The target was a DUF302 domain-containing protein from Gammaproteobacteria, and the sequence used may represent just one domain of it. The site of interest lay where a strand near its N-terminus meets its C-terminal helix. The binder was a 123-residue nanobody.

Target sequence: MYEFNLTLDLPFEQALEKVREALMSEHLGIVSEVDVQAIFKAKMDKDIPPYRILGACNPKLADRVLSVEPNAGTLLPCNLVLRDAGDDKTVVSFMDPVAVLGLSESAEVRAVAEEARDKLQRVVAGLGG

Starting nanobody sequence: QVQLQESGGGLVQAGGSLRLSCAASERLNDRGYMGWFRQAPGREREFLAQILWSSGSAYYAESVKDRTTISRDNAKNTVYLEMNNLNADDTGIYFCAAWQISDGPTSEIKFYWGQGTQVTVSS

Folding the sequences together gives this model.
């Protein structure tokens, strides 16, 4: 499966703050942010619950990937989703780097993918603990 | 449902060492992790170490990495924590945890916690 996820017992904005902190503790900077709720309202006048796409990046890992496979940037950054699940719960879904970067045949890209997944799983442990 | 049983806690002298073990009731999948946390009185639970079950690749919290080793025995479904040069700040309840990405269609991460084992460091 291309993602793995967990549910936080926090309303959306509190969950977002916790996720930002957990990512920073693992040296994952947020390099992109898409507010899907706002876009759907603005573009289609459609109301949805909060839904946010964040692009998380560790520059050293990205450099290792791009140095051996420049076009692998189409598989980056490690996107994650936060979505309001109602009842003061928020789902956090992470791109699985092993599944996505595993599309590359490069041994170095696949090694970076394993390291990135371990890093994201430490983020998960911090959020679940 | 994974059940975890810690052992090896107790009273330890300052400067001494501990070796904890945690047996899992069933094998983790290729994307499974086991790890150790601790909770000192009046403080929040603190991450210590984790190990990727498939490879044995380990990661340690910076505060303890110079004196801590996590290891595993695949045949026994058991993870170990060894920590040296203990001091009073190491007193607390030590928890084993396991988590893995389910093999099912949901990709949900399931966490499993042991009941914890008390470690007390005396001077």
């Amino acid at each position: 499966m291309y993602e793995f996820n967990l549910t936080l017992d926090l309303p959306f904005e509190q969950a977002l703050e916790k996720v930002r902190e957990a990512l920073m503790s693992e040296h994952l900077g947020i390099v992109s942010e898409v507010d899907v709720q706002a876009i759907f309202k603005a573009k289609m006048d459609k109301d949805i619950p909060p839904y946010r796409i964040l692009g998380a990046c560790n520059p050293k890992l990205a450099d290792r990937v791009l140095s051996v496979e420049p076009n692998a940037g189409t598989l980056l950054p490690c996107n994650l989703v936060l979505r309001d699940a109602g009842d003061d719960k928020t789902v956090v879904s992470f791109m699985d780097p092993v599944a996505v970067l595993g599309l590359s045949e490069s041994a170095e890209v696949r090694a970076v993918a394993e390291e990135a997944r371990d890093k994201l799983q430490r983020v998960v442990a911090g959020l679940g603990g | 449902q994974v059940q975890l049983q810690e052992s090896g806690g107790g009273l330890v002298q300052a400067g001494g060492s501990l070796r904890l073990s945690c047996a899992a009731s069933e094998r983790l999948n290729d994307r499974g992790y086991m790890g150790w946390f601790r909770q000192a009185p009046g403080r929040e639970r603190e991450f210590l170490a984790q190990i990727l079950w498939s490879s044995g690749s380990a990661y340690y919290a910076e505060s303890v990495k110079d004196r801590t080793t996590i290891s595993r025995d695949n045949a026994k479904n058991t993870v170990y924590l060894e920590m040296n040069n203990l001091n009073a700040d190491d007193t607390g309840i030590y928890f084993c945890a396991a988590w893995q990405i389910s093999d099912g269609p949901t990709s949900e991460i399931k966490f499993y916690w042991g009941q914890g084992t008390q470690v007390t460091v005396s001077s």

On the target, the site comprised Met1, strand residues Glu3, Phe4 and Asn5, helical residues from Arg117 to Gly128, the terminal Gly129, and Glu26 from another helix. Nanobody residues are numbered sequentially along the chain, not by an antibody scheme.

All structures and outcomes here were computed, with each verdict resting on a prediction model's score for the interface and not on an experiment. Each design made one substitution in the parent sequence, meaning the best sequence up to that point. The first parent was the starting nanobody, which the model could not place reliably on the target.

## Design 1: position 106

Changing threonine 106 to leucine, in the nanobody's CDR3 loop, was predicted to impair binding. Neither version had a dependable placement on the target, so no contacts could explain why a larger, nonpolar side chain did worse. The parent sequence was kept.

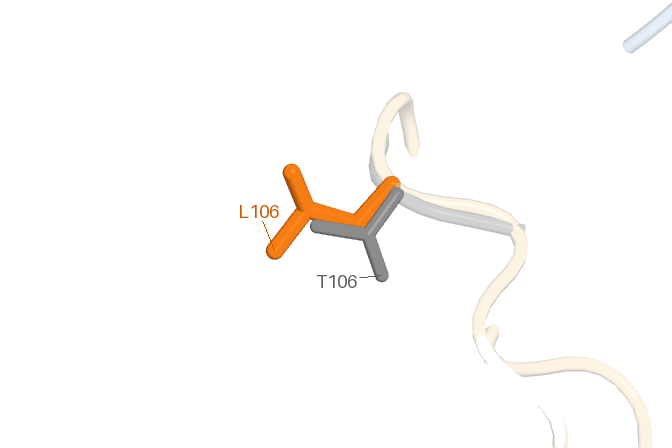
Threonine 106 to leucine, with the old side chain gray and the new one orange; target residues are blue in the close-ups, but none is near enough to be drawn here. Dashes in these pictures mark polar contacts in a single prediction; the description keeps to bonds found in a majority of the models.

## Design 2: position 111

Substituting phenylalanine 111 to methionine, also in CDR3, left the score essentially unchanged and was not adopted. A flexible hydrophobic chain replaced an aromatic ring, but with both complexes uncertain, the tie said little about what this position needed.

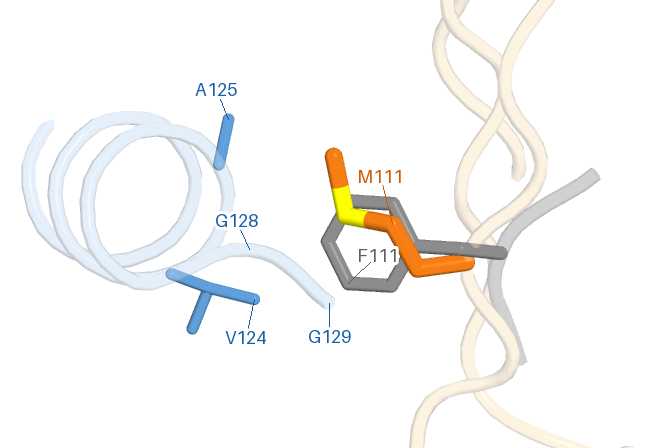
Phenylalanine 111 to methionine, with target Val124, Ala125, Gly128 and Gly129.

## Design 3: position 33

In CDR1, tyrosine 33 to leucine was disfavored by the calculation. The substitution removed both a ring and a hydroxyl, and without a trustworthy structure on either side, the loss could not be assigned to one or the other. Tyr33 stayed.

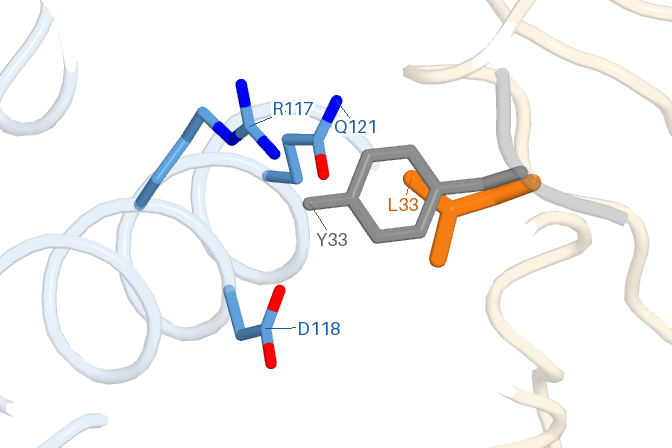
Tyrosine 33 to leucine, with target Arg117, Asp118 and Gln121.

## Design 4: position 107

The CDR3 substitution serine 107 to glycine was predicted to improve binding, and it became the parent sequence. The model now placed the nanobody with confidence. The backbone of Gly107 formed a hydrogen bond to target Glu3 and another to the backbone of target Asn5.

Glycine has no side chain and can adopt backbone angles that are costly for other residues. That freedom may have let CDR3 lie along the target strand, much as neighboring strands pair in a sheet.

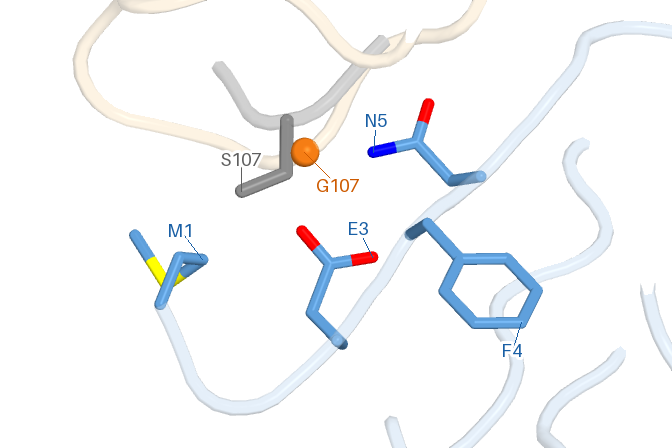
Serine 107 to glycine, with target Met1, Glu3, Phe4 and Asn5.

## Design 5: position 109

Isoleucine 109 to leucine, further along CDR3, was far inferior by the score and was dropped. Ile109 had rested against target Phe4, Asn5 and Val124, bridging strand and helix while sharing a backbone hydrogen bond with Asn5. With leucine, the placement became uncertain again. The two residues are isomers, but isoleucine branches at the beta carbon, which favors extended backbones and may have suited this strand pairing.

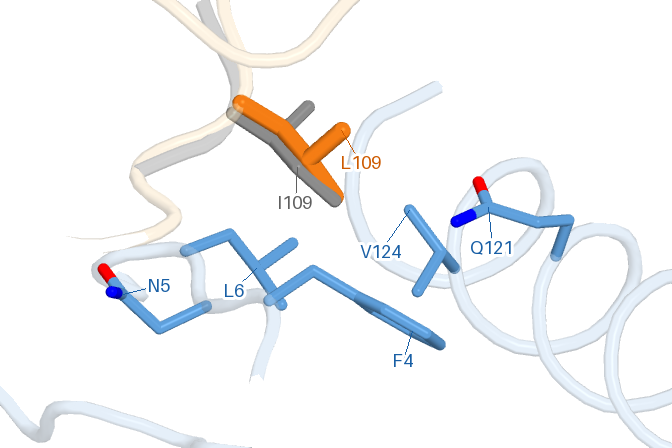
Isoleucine 109 to leucine, with target Phe4, Asn5, Leu6, Gln121 and Val124.

## Design 6: position 106

The calculation was indifferent to threonine 106 to asparagine. Both side chains only grazed target Met1, Glu3 and Asn5, so exchanging one small polar residue for another in this part of CDR3 apparently altered little. The parent sequence retained threonine.

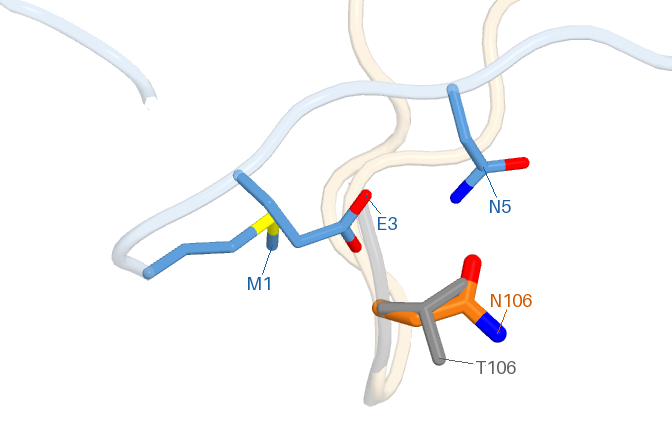
Threonine 106 to asparagine, with target Met1, Glu3 and Asn5.

## Design 7: position 105

Proline 105 to tyrosine, in CDR3, was predicted to diminish binding and was not kept. Proline had made only slight contact with target Met1, yet the tyrosine design could not be docked reliably. So small a contact hardly explained the result. Proline restricts the backbone, and it may have been helping to shape the loop.

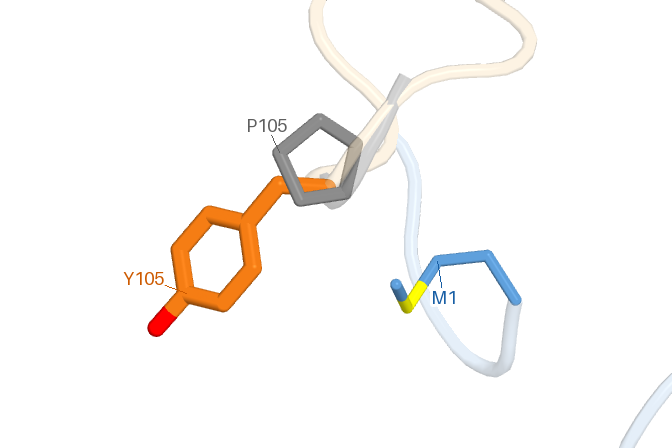
Proline 105 to tyrosine, with target Met1.

## Design 8: position 99

Changing tryptophan 99 to phenylalanine, near the start of CDR3, was strongly disfavored by the calculation. Trp99 had hydrogen-bonded to Gln121 and lain against Ala125 on the target helix, whereas the variant had no reliable placement. Phenylalanine is also aromatic, but it is smaller and lacks the ring NH that can donate a hydrogen bond. Either loss could have mattered, and tryptophan was retained.

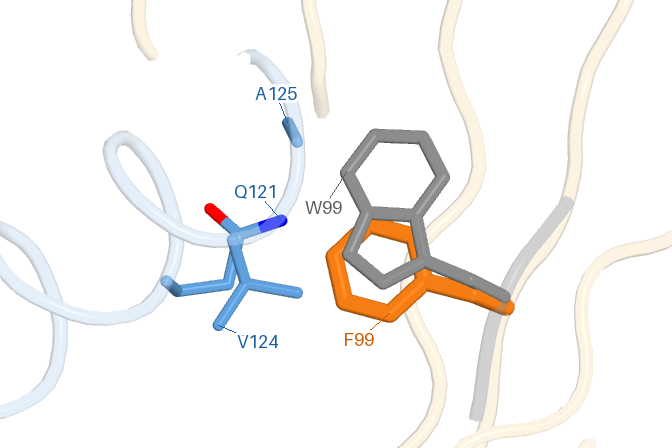
Tryptophan 99 to phenylalanine, with target Gln121, Val124 and Ala125.

## Design 9: position 111

Phenylalanine 111 to tyrosine was predicted to impair binding severely, so the parent sequence stood. The CDR3 phenylalanine had sat against target Val124 and Gly128, and adding one hydroxyl left the model unsure of the whole complex. This nonpolar patch at the end of the helix probably offered the hydroxyl too little room or no hydrogen-bonding partner.

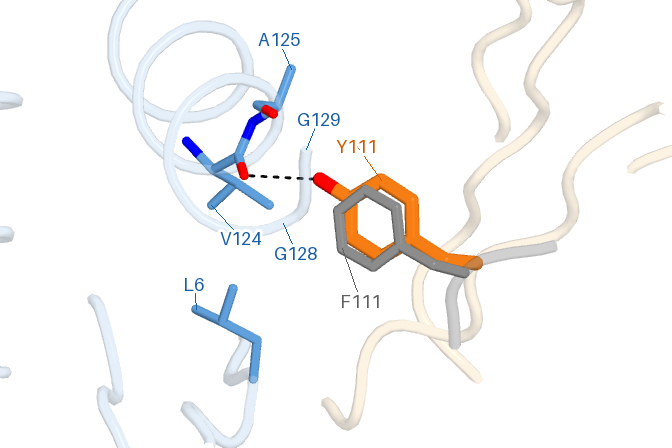
Phenylalanine 111 to tyrosine, with target Leu6, Val124, Ala125, Gly128 and Gly129.

## Design 10: position 106

By the score, threonine 106 to isoleucine was much inferior, and it was discarded. Threonine's light contacts with target Met1, Glu3 and Asn5 gave way to an uncertain complex. Leucine had also done worse here while asparagine was tolerated, which suggested that this CDR3 position suited a small polar residue better than a larger hydrophobic one.

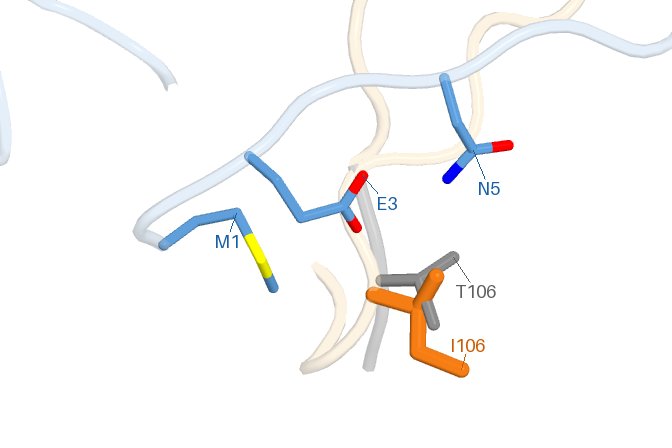
Threonine 106 to isoleucine, with target Met1, Glu3 and Asn5.

## Design 11: position 107

Glycine 107 to tryptophan was predicted to diminish binding sharply. Glycine's backbone had bonded to target Glu3 and Asn5, but with the largest side chain in its place, no dependable arrangement emerged. The indole may have crowded the strand, or CDR3 may have lost the flexibility it needed. Gly107 remained.

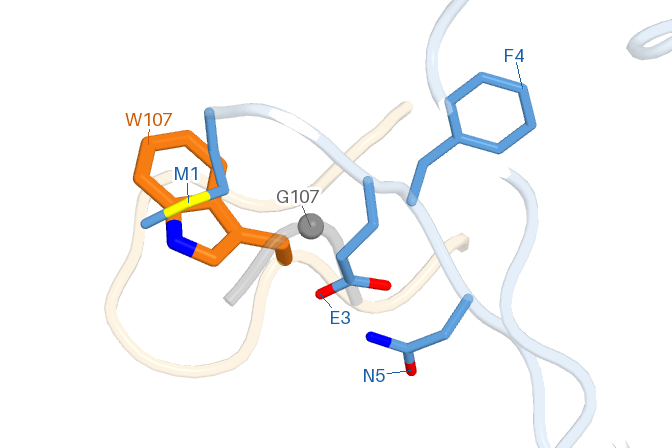
Glycine 107 to tryptophan, with target Met1, Glu3, Phe4 and Asn5.

## Design 12: position 52

In CDR2, leucine 52 to asparagine was predicted to boost binding greatly, and it joined Gly107 in the parent sequence. Leucine had only brushed target Asp118, whereas asparagine formed a hydrogen bond with it. An amide can donate a hydrogen bond to a carboxylate, which a hydrocarbon side chain of similar size cannot do.

Two other contacts appeared: nanobody Tyr33 settled against Asp118, and nanobody Thr106 hydrogen-bonded to target Asn5. The gain may therefore have reflected better seating of the whole interface as well as the new local bond.

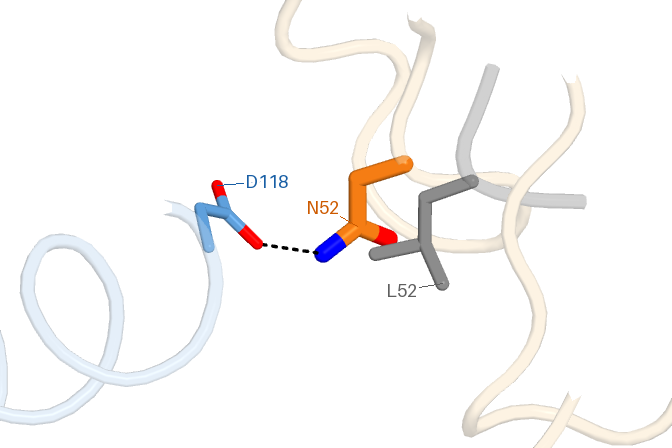
Leucine 52 to asparagine, with target Asp118.

## Design 13: position 52

Asparagine 52 to histidine was heavily disfavored by the calculation and was set aside. The hydrogen bond from CDR2 to target Asp118 disappeared, leaving only marginal contact with Arg117 and Asp118. Histidine can also donate hydrogen bonds, so polarity alone was evidently insufficient. Its bulkier ring probably could not present a donor at the necessary distance and angle.

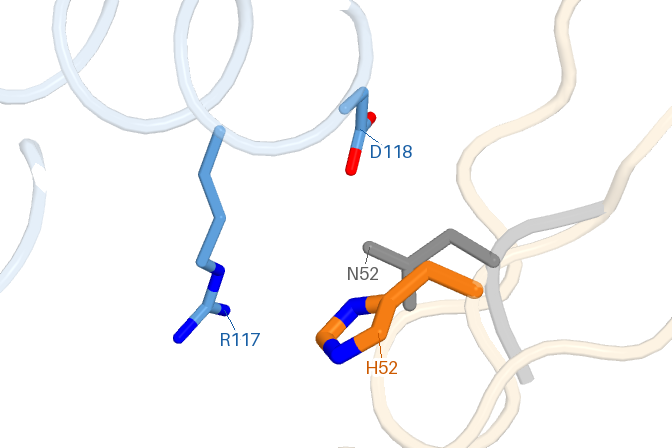
Asparagine 52 to histidine, with target Arg117 and Asp118.

## Design 14: position 106

Threonine 106 to serine made no appreciable difference to the score, and threonine was kept. In this parent sequence Thr106 had a hydrogen bond to target Asn5, while serine merely skimmed Met1, Glu3 and Asn5. Losing that bond at no clear cost suggested that it contributed little. A hydrogen bond in a modelled structure need not be an important one.

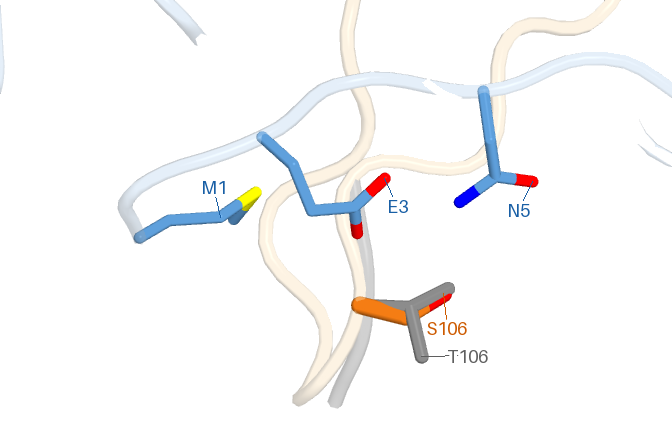
Threonine 106 to serine, with target Met1, Glu3 and Asn5.

## Design 15: position 59

The CDR2 substitution tyrosine 59 to methionine was superior by the score and was carried forward with Gly107 and Asn52. Tyrosine had leaned on target Arg122 alone, while methionine reached Asp118, Lys119 and Arg122. Nanobody Ser57 also gained a hydrogen bond to Asp118.

Although these target residues are charged, the stems of their side chains offer nonpolar surface. A slender, flexible methionine plausibly followed that surface better than a rigid ring did.

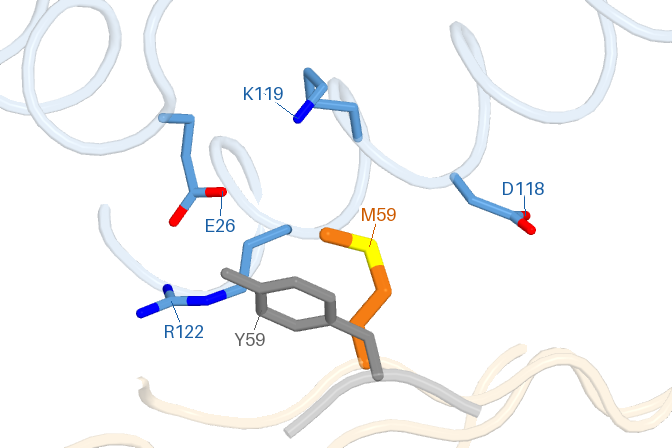
Tyrosine 59 to methionine, with target Glu26, Asp118, Lys119 and Arg122.

## Design 16: position 109

Tried in the updated parent sequence, isoleucine 109 to leucine was predicted to impair binding, though less severely than before. This time the complex held together. Leucine preserved the backbone bond to target Asn5 and the packing with Phe4 and Val124, and it added packing with Asn5 and Leu6.

The extra contacts did not account for the poorer result, but isoleucine's strand preference remained a possible reason. The CDR2 substitutions may have made the interface more forgiving. Ile109 was retained.

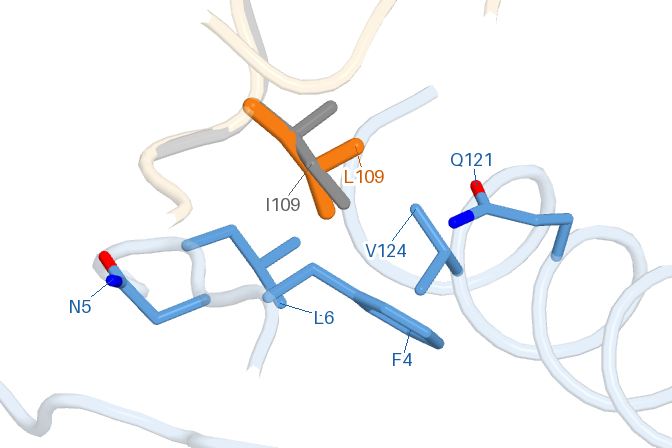
Isoleucine 109 to leucine, with target Phe4, Asn5, Leu6, Gln121 and Val124.

## Design 17: position 52

Reverting asparagine 52 to leucine was far inferior by the score, so asparagine stayed. The hydrogen bond to target Asp118 was replaced by faint contact with Arg117 and Asp118, and nanobody Tyr33 lost its packing against Asp118. This largely mirrored design 12 and indicated that Met59 could not make up for the missing amide in CDR2.

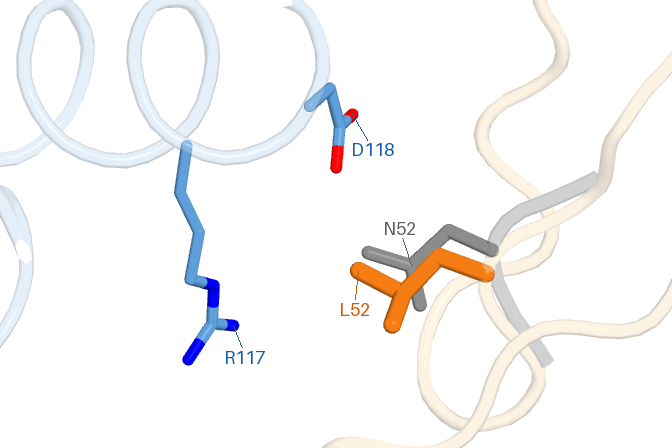
Asparagine 52 to leucine, with target Arg117 and Asp118.

## Design 18: position 107

The calculation disfavored glycine 107 to histidine, and the substitution was not adopted. Histidine kept the backbone bond to target Asn5, still hydrogen-bonded to Glu3, and added packing against Met1, but neighboring Thr106 lost its bond to Asn5. Design 14 suggested that this loss alone was an unlikely cause. A side chain could evidently fit here, though perhaps with some strain in CDR3, consistent with glycine also outperforming serine and tryptophan.

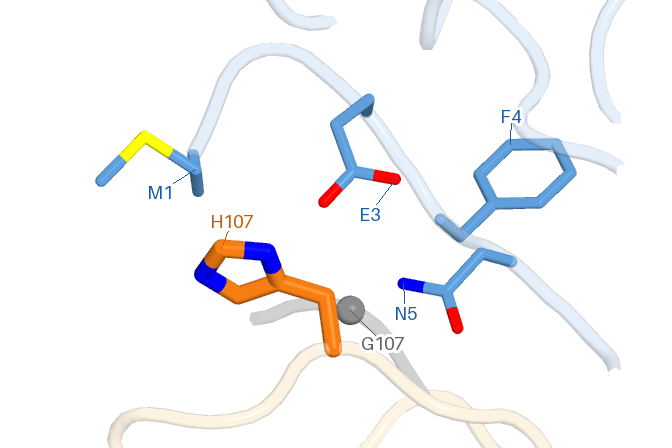
Glycine 107 to histidine, with target Met1, Glu3, Phe4 and Asn5.

## The resulting nanobody

The best sequence was design 15, which combined serine 107 to glycine, leucine 52 to asparagine and tyrosine 59 to methionine. It was far superior to the starting nanobody by the score, and its interface was predicted with confidence.

Final nanobody sequence: QVQLQESGGGLVQAGGSLRLSCAASERLNDRGYMGWFRQAPGREREFLAQINWSSGSAMYAESVKDRTTISRDNAKNTVYLEMNNLNADDTGIYFCAAWQISDGPTGEIKFYWGQGTQVTVSS

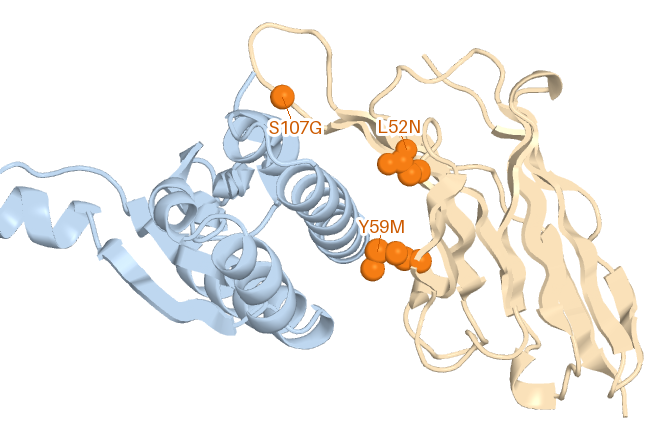
The final complex, with the target pale blue, the nanobody pale orange, and side chains that differ from the start as orange spheres.

## What the predictions favored against this target

Along the target strand, the predictions favored backbone pairing with Asn5 through nanobody positions 107 and 109. Glycine was preferred at 107, and isoleucine at 109, where it also covered target Phe4 and Val124. Proline was preferred to tyrosine at 105, and position 106 accepted threonine, serine or asparagine.

Around target Asp118, they favored a compact hydrogen-bond donor, asparagine, at position 52. It was joined there by nanobody Tyr33, Gln50 and Ser57, while a flexible methionine at 59 lay across Asp118, Lys119 and Arg122.

Further along the helix, they favored aromatic residues: Trp99 against target Gln121 and Ala125, and Phe111 against Val124, Ala125 and Gly128. Nanobody framework residues Phe37, Arg45, Phe47 and Trp113 also met the helix and terminal Gly129, and Ile101 contacted target Phe4, but these positions were never varied.

The substitutions to avoid, according to the predictions, were leucine or isoleucine at 106, serine or a bulky ring at 107, and leucine or histidine at 52. Leucine at 33 was also disfavored, though only in the uncertain starting complex. Even seemingly conservative substitutions were costly, including phenylalanine at 99, leucine at 109 and tyrosine at 111, so the calculation appeared to reward precise shape and hydrogen-bond geometry more than added contact.